# Designing a minibinder around a phenylalanine on a carboxypeptidase-like domain

A phenylalanine offered its flat, greasy ring from one strand of the target, a carboxypeptidase-like regulatory domain-containing protein from a Flavobacteriaceae bacterium. Around it lay charged side chains and loops with aromatic residues of their own.

The target sequence: MKLFTSILMLLIVSFAGAQEKGAIQGTVLDVEANNEPLAFAKIYVKDSKANSSTDLYGTYYMNLEPGTYTLVFGFAGYQKVEVPNIIVKAGEVTTLENTILVALQIPTNLEVSKKSILKETTASLYNN

The starting binder, 94 residues with three helices: SEERLEKAYEKLEKIYRLSEKYATLQQELVPENKEAVELFEEVIELVKEYRKNPEEVEEVIEEQEDRVDELKDEVEEALKEAKKKLKKKAKKNQ

In silico complex, binder last:
């Protein structure tokens, strides 16, 4: 009787300690690859040093103190995606909807150059 | 000429995107093969140069597409092998 009760109380205390933190999990997809999972995408917690990366299956899992967070998803050559107002509760896992990364159609410098070239060409034709 | 210029920028964007993606994957999967990452980075630098006069360098753009496609296939094989090893490791740990 007392031994089973003591073991149960030890298990409850251990479980309660694990519930002080929560977690965020989800999957990152690559639109350019037919929405395939994107491995090694980077996830940063805004205004924090906390970060994570997706695994070979495009999934991530982050342990965080309870609170409200903004995650920034990135991958070289892709547009960054911010997901604000993520609530993390103690002992709970918050599962986000799939985060879809879209390739940079043209990096800011390339897009500016393309527009400048097109403007010059159009102006030349128009002034003739 | 406007259609040709637009197509050239589309090719540059594709080459840039693929090179960035597969350079990252290569570095994560087989970091000891620094030569492969350097080849992707070389393509990235060429793309930055091509954006100035993309219609004049179309043949070089096509060559870079072929290089990236070949390197991509090698990285995709490495990714498949890494997934296979992970599956085998997880099964053995059961």
């Amino acid at each position: 009787m007392k031994l089973f009760t003591s073991i149960l109380m030890l298990l409850i205390v251990s479980f309660a300690g694990a519930q002080e933190k929560g977690a965020i999990q989800g999957t990152v997809l690559d639109v350019e690859a037919n929405n395939e999972p994107l491995a090694f995408a980077k996830i940063y917690v805004k205004d924090s040093k906390a970060n994570s990366s997706t695994d070979l299956y495009g999934t991530y899992y982050m342990n965080l103190e309870p609170g409200t967070y903004t995650l920034v998803f990135g991958f070289a050559g892709y547009q960054k995606v911010e997901v604000p107002n993520i609530i993390v509760k103690a002992g709970e896992v918050t599962t986000l909807e799939n985060t879809i990364l879209v390739a940079l159609q043209i990096p800011t410098n390339l897009e500016v150059s393309k527009k400048s070239i097109l403007k010059e060409t159009t102006a030349s034709l128009y002034n003739n | 000429s406007e259609e040709r210029l637009e197509k050239a920028y589309e090719k540059l964007e594709k080459i840039y995107r693929l090179s960035e993606k597969y350079a990252t994957l290569q570095q994560e999967l087989v970091p000891e093969n620094k030569e492969a990452v350097e080849l992707f980075e070389e393509v990235i630098e060429l793309v930055k140069e091509y954006r100035k006069n993309p219609e004049e360098v179309e043949e070089v753009i096509e060559e870079q597409e072929d290089r990236v496609d070949e390197l991509k296939d090698e990285v995709e094989e490495a990714l498949k092998e890494a997934k296979k090893k992970l599956k085998k490791k997880a099964k053995k740990n059961q």

All structures and binding outcomes here were computational predictions, not measurements. Each variant was built on, and compared with, the best design so far, called the baseline.

Initially, binder helix 1 did most of the touching, reaching the target's F40, F75 and I106 and forming salt bridges to its D30 and K42. Helix 2 met the target's L110, and helix 3 its L56 and Y57.

## Around the target's L110, L56 and D30

With R51H+A82L, predicted affinity fell. The binder's R51 had rested against the target's L110, and A82 against its L56. Histidine has less reach than arginine and leucine needs more room than alanine, so either may have spoiled the fit, but the variant could not be placed reliably enough to tell.

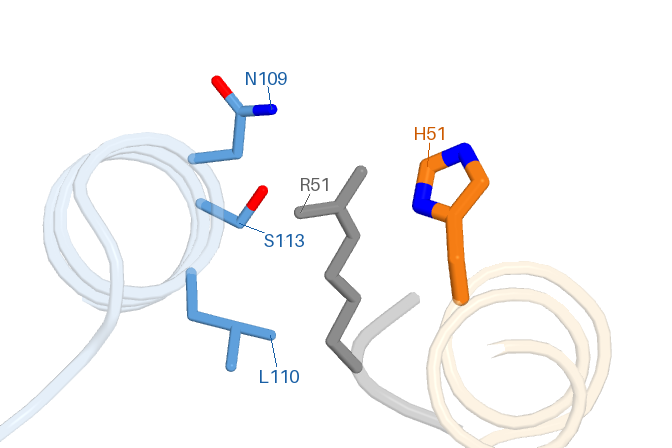
R51H overlaid on the earlier pose, with the old side chain gray, the new one orange and the target's N109, L110 and S113 blue. In every panel, a dashed line is a polar contact in that particular model; only those that persist from model to model count as bonds in the text.

R17K+L79F+A82G scored far below the baseline, and its position on the target was uncertain. On helix 1, R17 had touched the target's E32 and A103; on helix 3, L79 had grazed the target's L56. Lysine preserved the charge, but phenylalanine added bulk, and glycine removed the methyl group facing L56 while possibly loosening the helix.

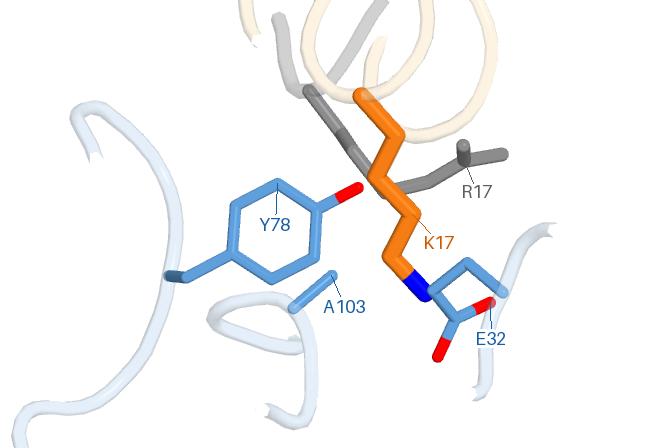
R17K overlaid on the earlier pose, with the target's E32, Y78 and A103.

Y9Q+K21Y lowered predicted affinity. The binder's Y9 had leaned on the target's K114 and I117 and hydrogen-bonded to the K114 backbone, while K21 had paired with the target's D30 and lain against F75. No dependable complex emerged, but tyrosine cannot supply the charge for that salt bridge, one plausible cost.

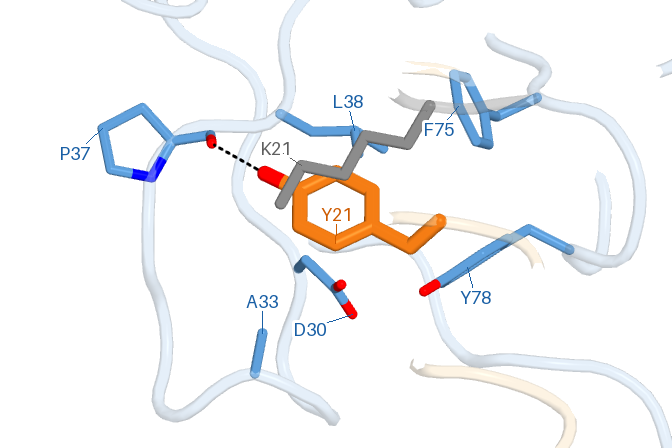
K21Y among the target's D30, L38, F75 and Y78.

## The target's E32 and G77 loops

R17H scored above the starting design and became the baseline. The histidine kept arginine's contacts with the target's E32 and A103, and it also nestled against Y78 and hydrogen-bonded to it. A compact ring with polar nitrogens seemed well suited to a tyrosine neighbor. The binder shifted, and the gain came even though its Y9 no longer leaned on the target's K114 and I117.

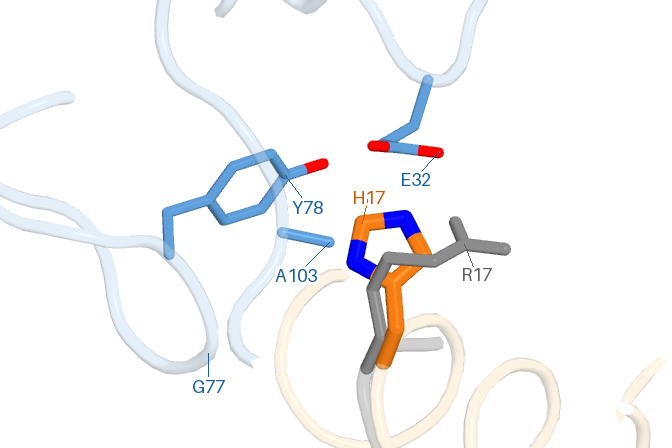
R17H beside the target's E32, G77, Y78 and A103.

Under E20Q+V57A+L79M, predicted affinity rose sharply, and all three mutations were carried forward. The binder's E20 had sat against the target's G77, whereas Q20 only brushed A76, G77 and Y126. On helix 3, position 57 had no lasting target contact either way, and M79 skimmed the target's A39 as well as L56. Such light contacts did not explain so large a gain, and no mutation could be credited individually.

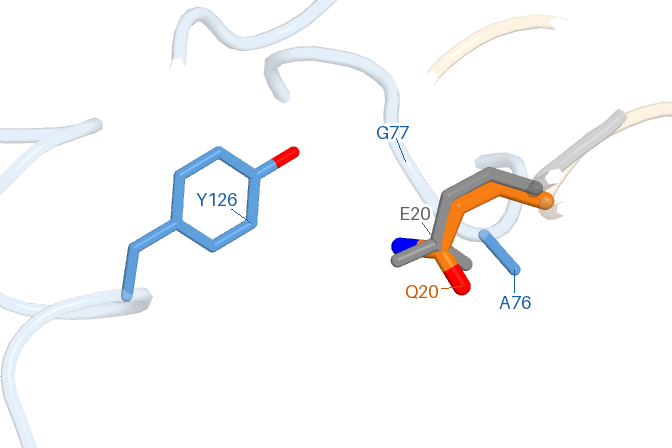
E20Q near the target's A76, G77 and Y126.

H17E+L25Q sent predicted affinity steeply down and left the binding mode unresolved. Glutamate replaced the ring that had met the target's Y78 and would have put a negative charge near its E32. Glutamine made polar a helix 1 position that had covered the target's F40 and F75. Either mismatch could have been responsible.

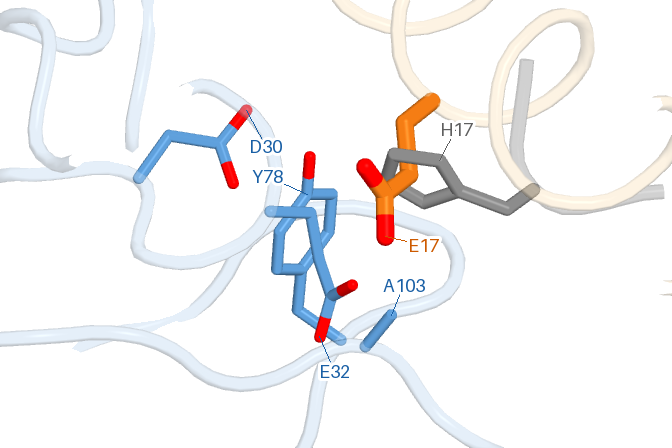
H17E overlaid on the earlier pose, with the target's D30, E32, Y78 and A103.

## The target's F75 and F40 side

T24Y+K48V+R51Y scored below the baseline. On helix 1, Y24 kept threonine's contact with the target's F75 and added A76. On helix 2, V48 newly reached the target's L110, but Y51 lost arginine's contact, by then with I106. As the binder moved, its I44 and V47 found the target's I117 and I106, while its E13 lost Q105 and a hydrogen bond to the I106 backbone. The added hydrophobic contacts apparently did not cover the losses.

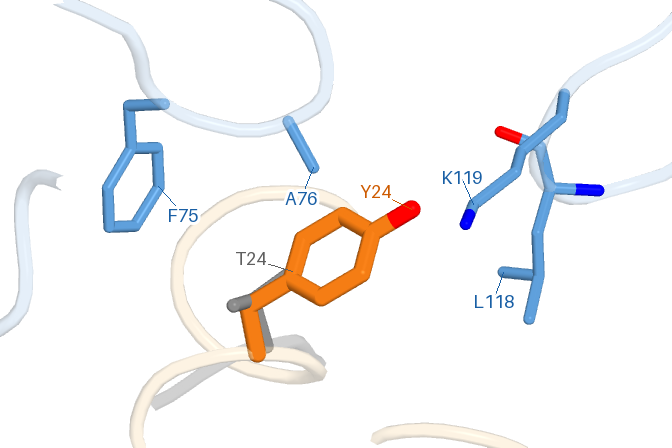
T24Y with the target's F75, A76, L118 and K119, the old binder overlaid on the new pose.

For E2Q+E28K+L29Y, the predicted drop in affinity was large, with no trustworthy placement. The binder's E2 had made no regular contact, but E28 and L29 had both touched the target's F40, and E28 had formed the salt bridge to K42. Lysine would have turned that attraction into repulsion, and tyrosine may have crowded F40.

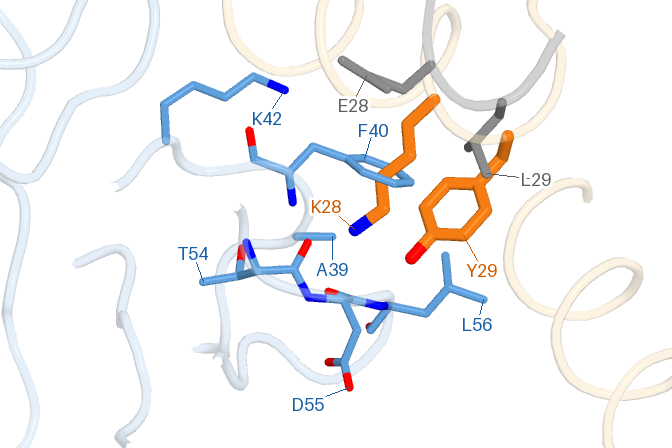
E28K+L29Y overlaid on the earlier pose, with the target's A39, F40, K42 and L56.

E28M+R51N reduced predicted affinity. Methionine stayed against the target's F40 but gave up the K42 salt bridge, and the short asparagine no longer reached the target's I106. The binder shifted, again taking its E13 off Q105 and the I106 backbone. The cost could not be divided between the mutations.

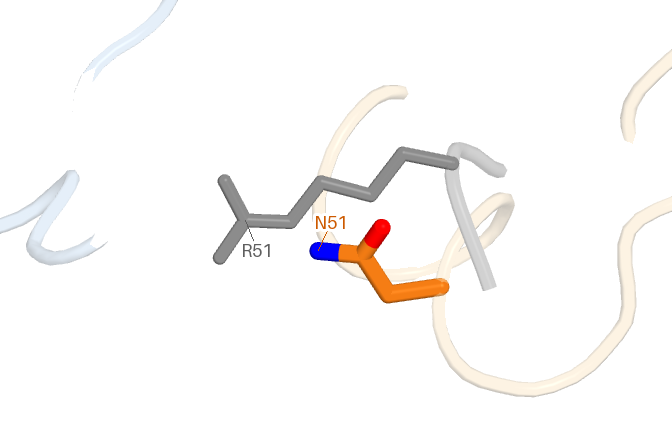
R51N, the old binder overlaid on the new pose, with no target residue near enough to draw.

## Along binder helix 1

E13M+Y16R landed far below the baseline. Both binder positions had rested on the target's I106, with E13 also touching Q105 and bonding to the I106 backbone. The new arrangement was unclear, but methionine is a poor hydrogen-bond partner, and arginine traded a broad ring for a charge beside a hydrophobic residue.

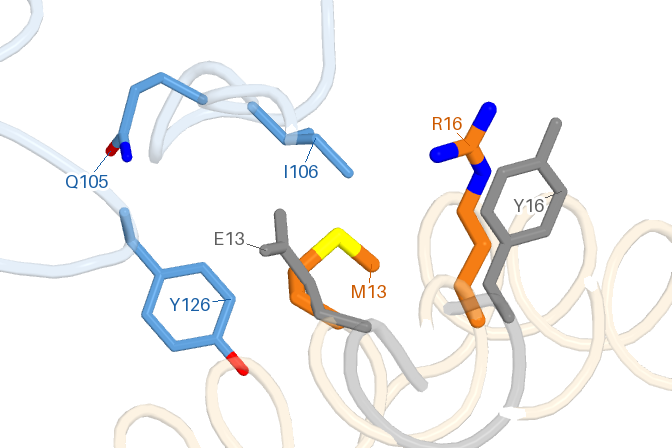
E13M+Y16R with the target's Q105, I106 and Y126.

With K21W+L29Y, predicted affinity fell heavily and the complex was poorly defined. Tryptophan, like tyrosine earlier, could not replace the binder's salt bridge to the target's D30. Tyrosine at binder position 29 again put a larger, more polar group where leucine had met the target's F40. Both were plausible liabilities, though neither was tested alone.

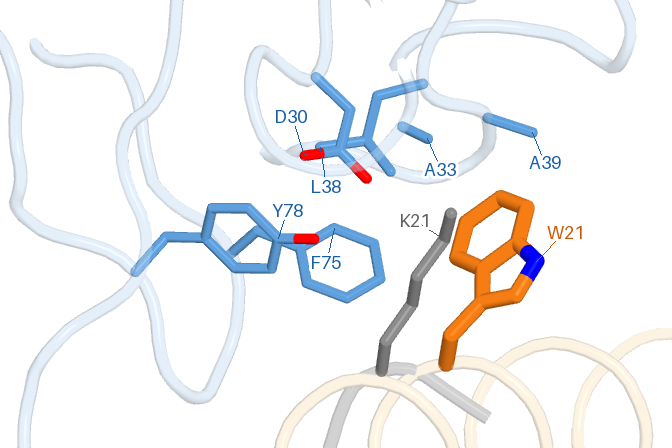
K21W overlaid on the earlier pose, with the target's D30, L38, F75 and Y78.

Y16H+E28Q+K87Q also scored well below the baseline, without settling convincingly on the target. Histidine offered less surface than tyrosine to the target's I106, and glutamine removed the charge opposite its K42. The binder's K87, on helix 3, had only grazed the target's Y57, making it a less obvious suspect.

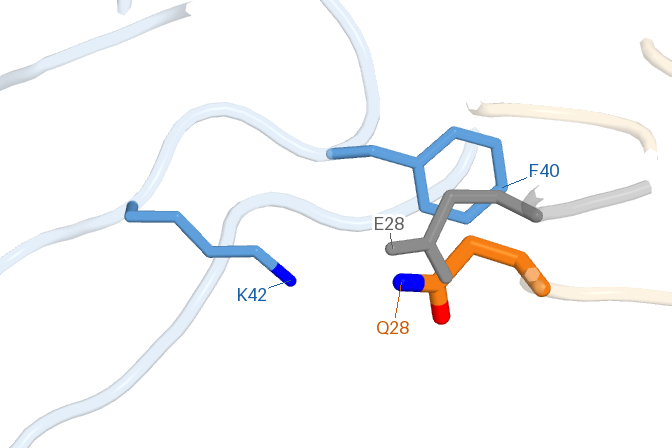
E28Q overlaid on the earlier pose, with the target's F40 and K42.

E2R+L5I+Y16W brought a large fall in predicted affinity. Binder positions 2 and 5 had been largely clear of the target; now R2 brushed its D55 and I5 met its F40. W16 left the target's I106 for A76, G77 and L104, while the binder's L25 lost F40 and R51 lost I106. These new partners suggested that helix 1 had been substantially repositioned, into a poorer fit.

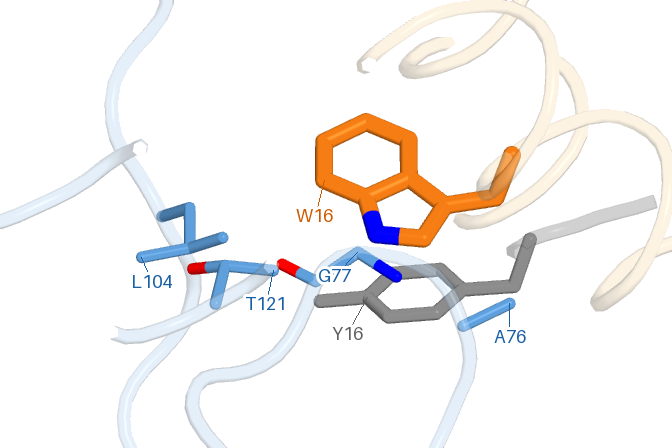
Y16W with the target's A76, G77 and L104, the old binder overlaid on the new pose.

L12K+E13D+K83E scored far below the baseline and yielded no reliable structure. Lysine put a charge where the binder's L12 had lightly met the target's I106, and aspartate may have been too short to reach that residue's backbone. On helix 3, glutamate reversed the charge of a lysine that had lain against the target's L56 and Y57.

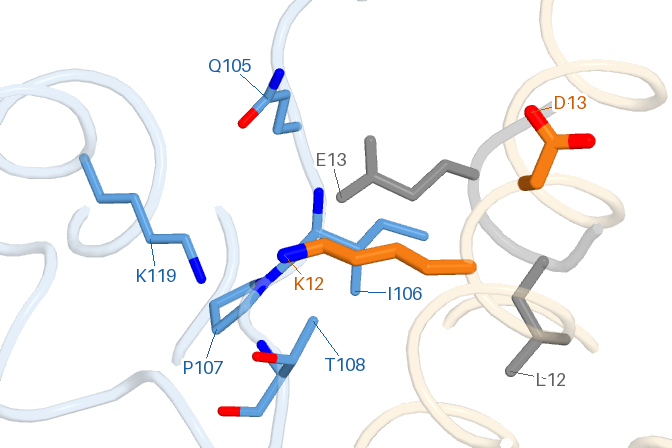
L12K+E13D overlaid on the earlier pose, with the target's Q105, I106, P107 and T108.

## The binder's helix ends and the target's K42

P54N cut predicted affinity sharply. Neither residue made lasting target contact from this spot at the start of helix 3, yet the binder moved. Its K21 gained a salt bridge to the target's E36, and its own F40 and E41 met the target's I117 and K114. Meanwhile its E13 lost Q105 and the I106 backbone bond, and its L25 left the target's F40. The rigid proline may have helped set the arrangement of the helices.

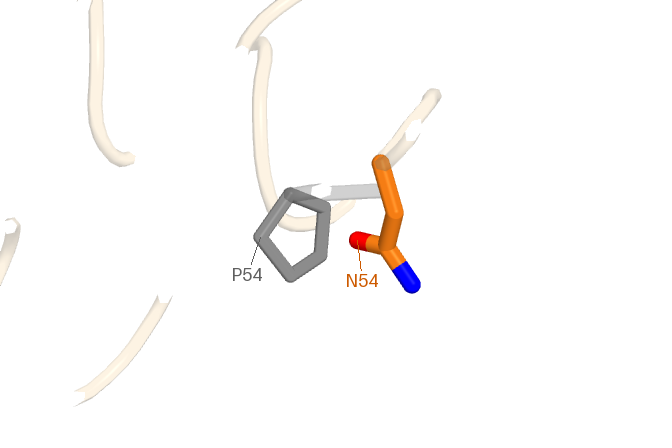
P54N, the old binder overlaid on the new pose, with no target residue close enough to show.

With E28F+K52E, predicted affinity rose, and both mutations were kept. F28 gave up the K42 salt bridge but stayed against the target's F40, ring to ring. On helix 2, E52 lost lysine's faint contact with the target's N109. In the shifted complex, the binder's Y16, Q20 and Q27 gained hydrogen bonds to the target's S113, S116 and I117 backbone, respectively. E13 lost Q105 and its backbone bond, and R51 came off I106. An aromatic side chain may have suited the target's F40 better than methionine had, but the accompanying mutations differed, so F28 could not take sole credit.

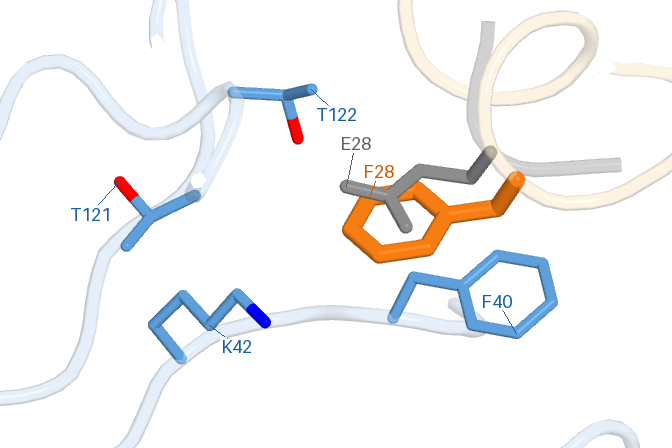
E28F with the target's F40, K42, T121 and T122, the old binder overlaid on the new pose.

## What the target favored

The best design combined R17H+E20Q+E28F+K52E+V57A+L79M. It scored far above the start and had a confidently predicted interface.

Its sequence: SEERLEKAYEKLEKIYHLSQKYATLQQFLVPENKEAVELFEEVIELVKEYRENPEEAEEVIEEQEDRVDELKDEVEEAMKEAKKKLKKKAKKNQ

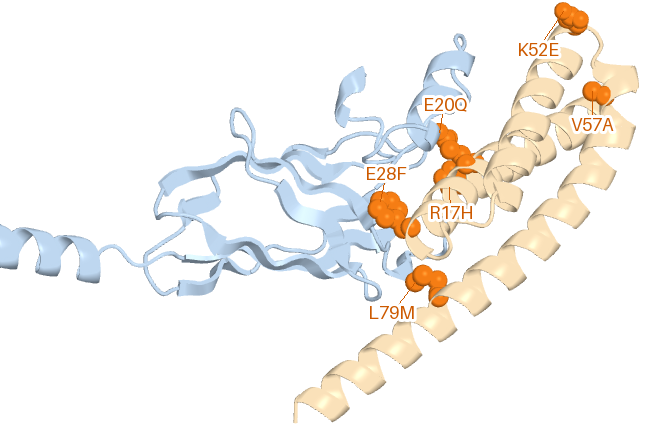
The final complex, with the target pale blue, the binder pale orange and side chains that differ from the start as orange spheres.

The predictions favored a helix 1 that covered the target's F40 and F75 with the binder's T24, L25, F28 and L29, next to a lysine at 21 paired with the target's D30. Histidine at 17, bonding to the target's Y78, was the only gain traced to a single mutation. The binder's E13 and Y16 covered the target's I106, while Y16, Q20 and Q27 gave polar partners to the target's S113–I117 helical stretch.

Helix 2 supplied the hydrophobic V37, F40, I44 and V47 to the target's I106 and L110–I117 region, with the long R51 bonding to the target's backbone at P107 and T108. Helix 3 met the target's L56 with M79, a small A82 and K83, which also touched Y57.

The clearest thing to avoid was replacing the binder's P54 with asparagine, despite its lack of target contact. Evidence from combined mutations also argued against aromatics at binder position 21, acid at 17, a polar residue at 25, lysine at 28, tyrosine at 29, and replacing E13, Y16, R51 or A82. The salt bridge to the target's K42 was dispensable in the predictions, but the best design kept a hydrophobic cover over the target's F40.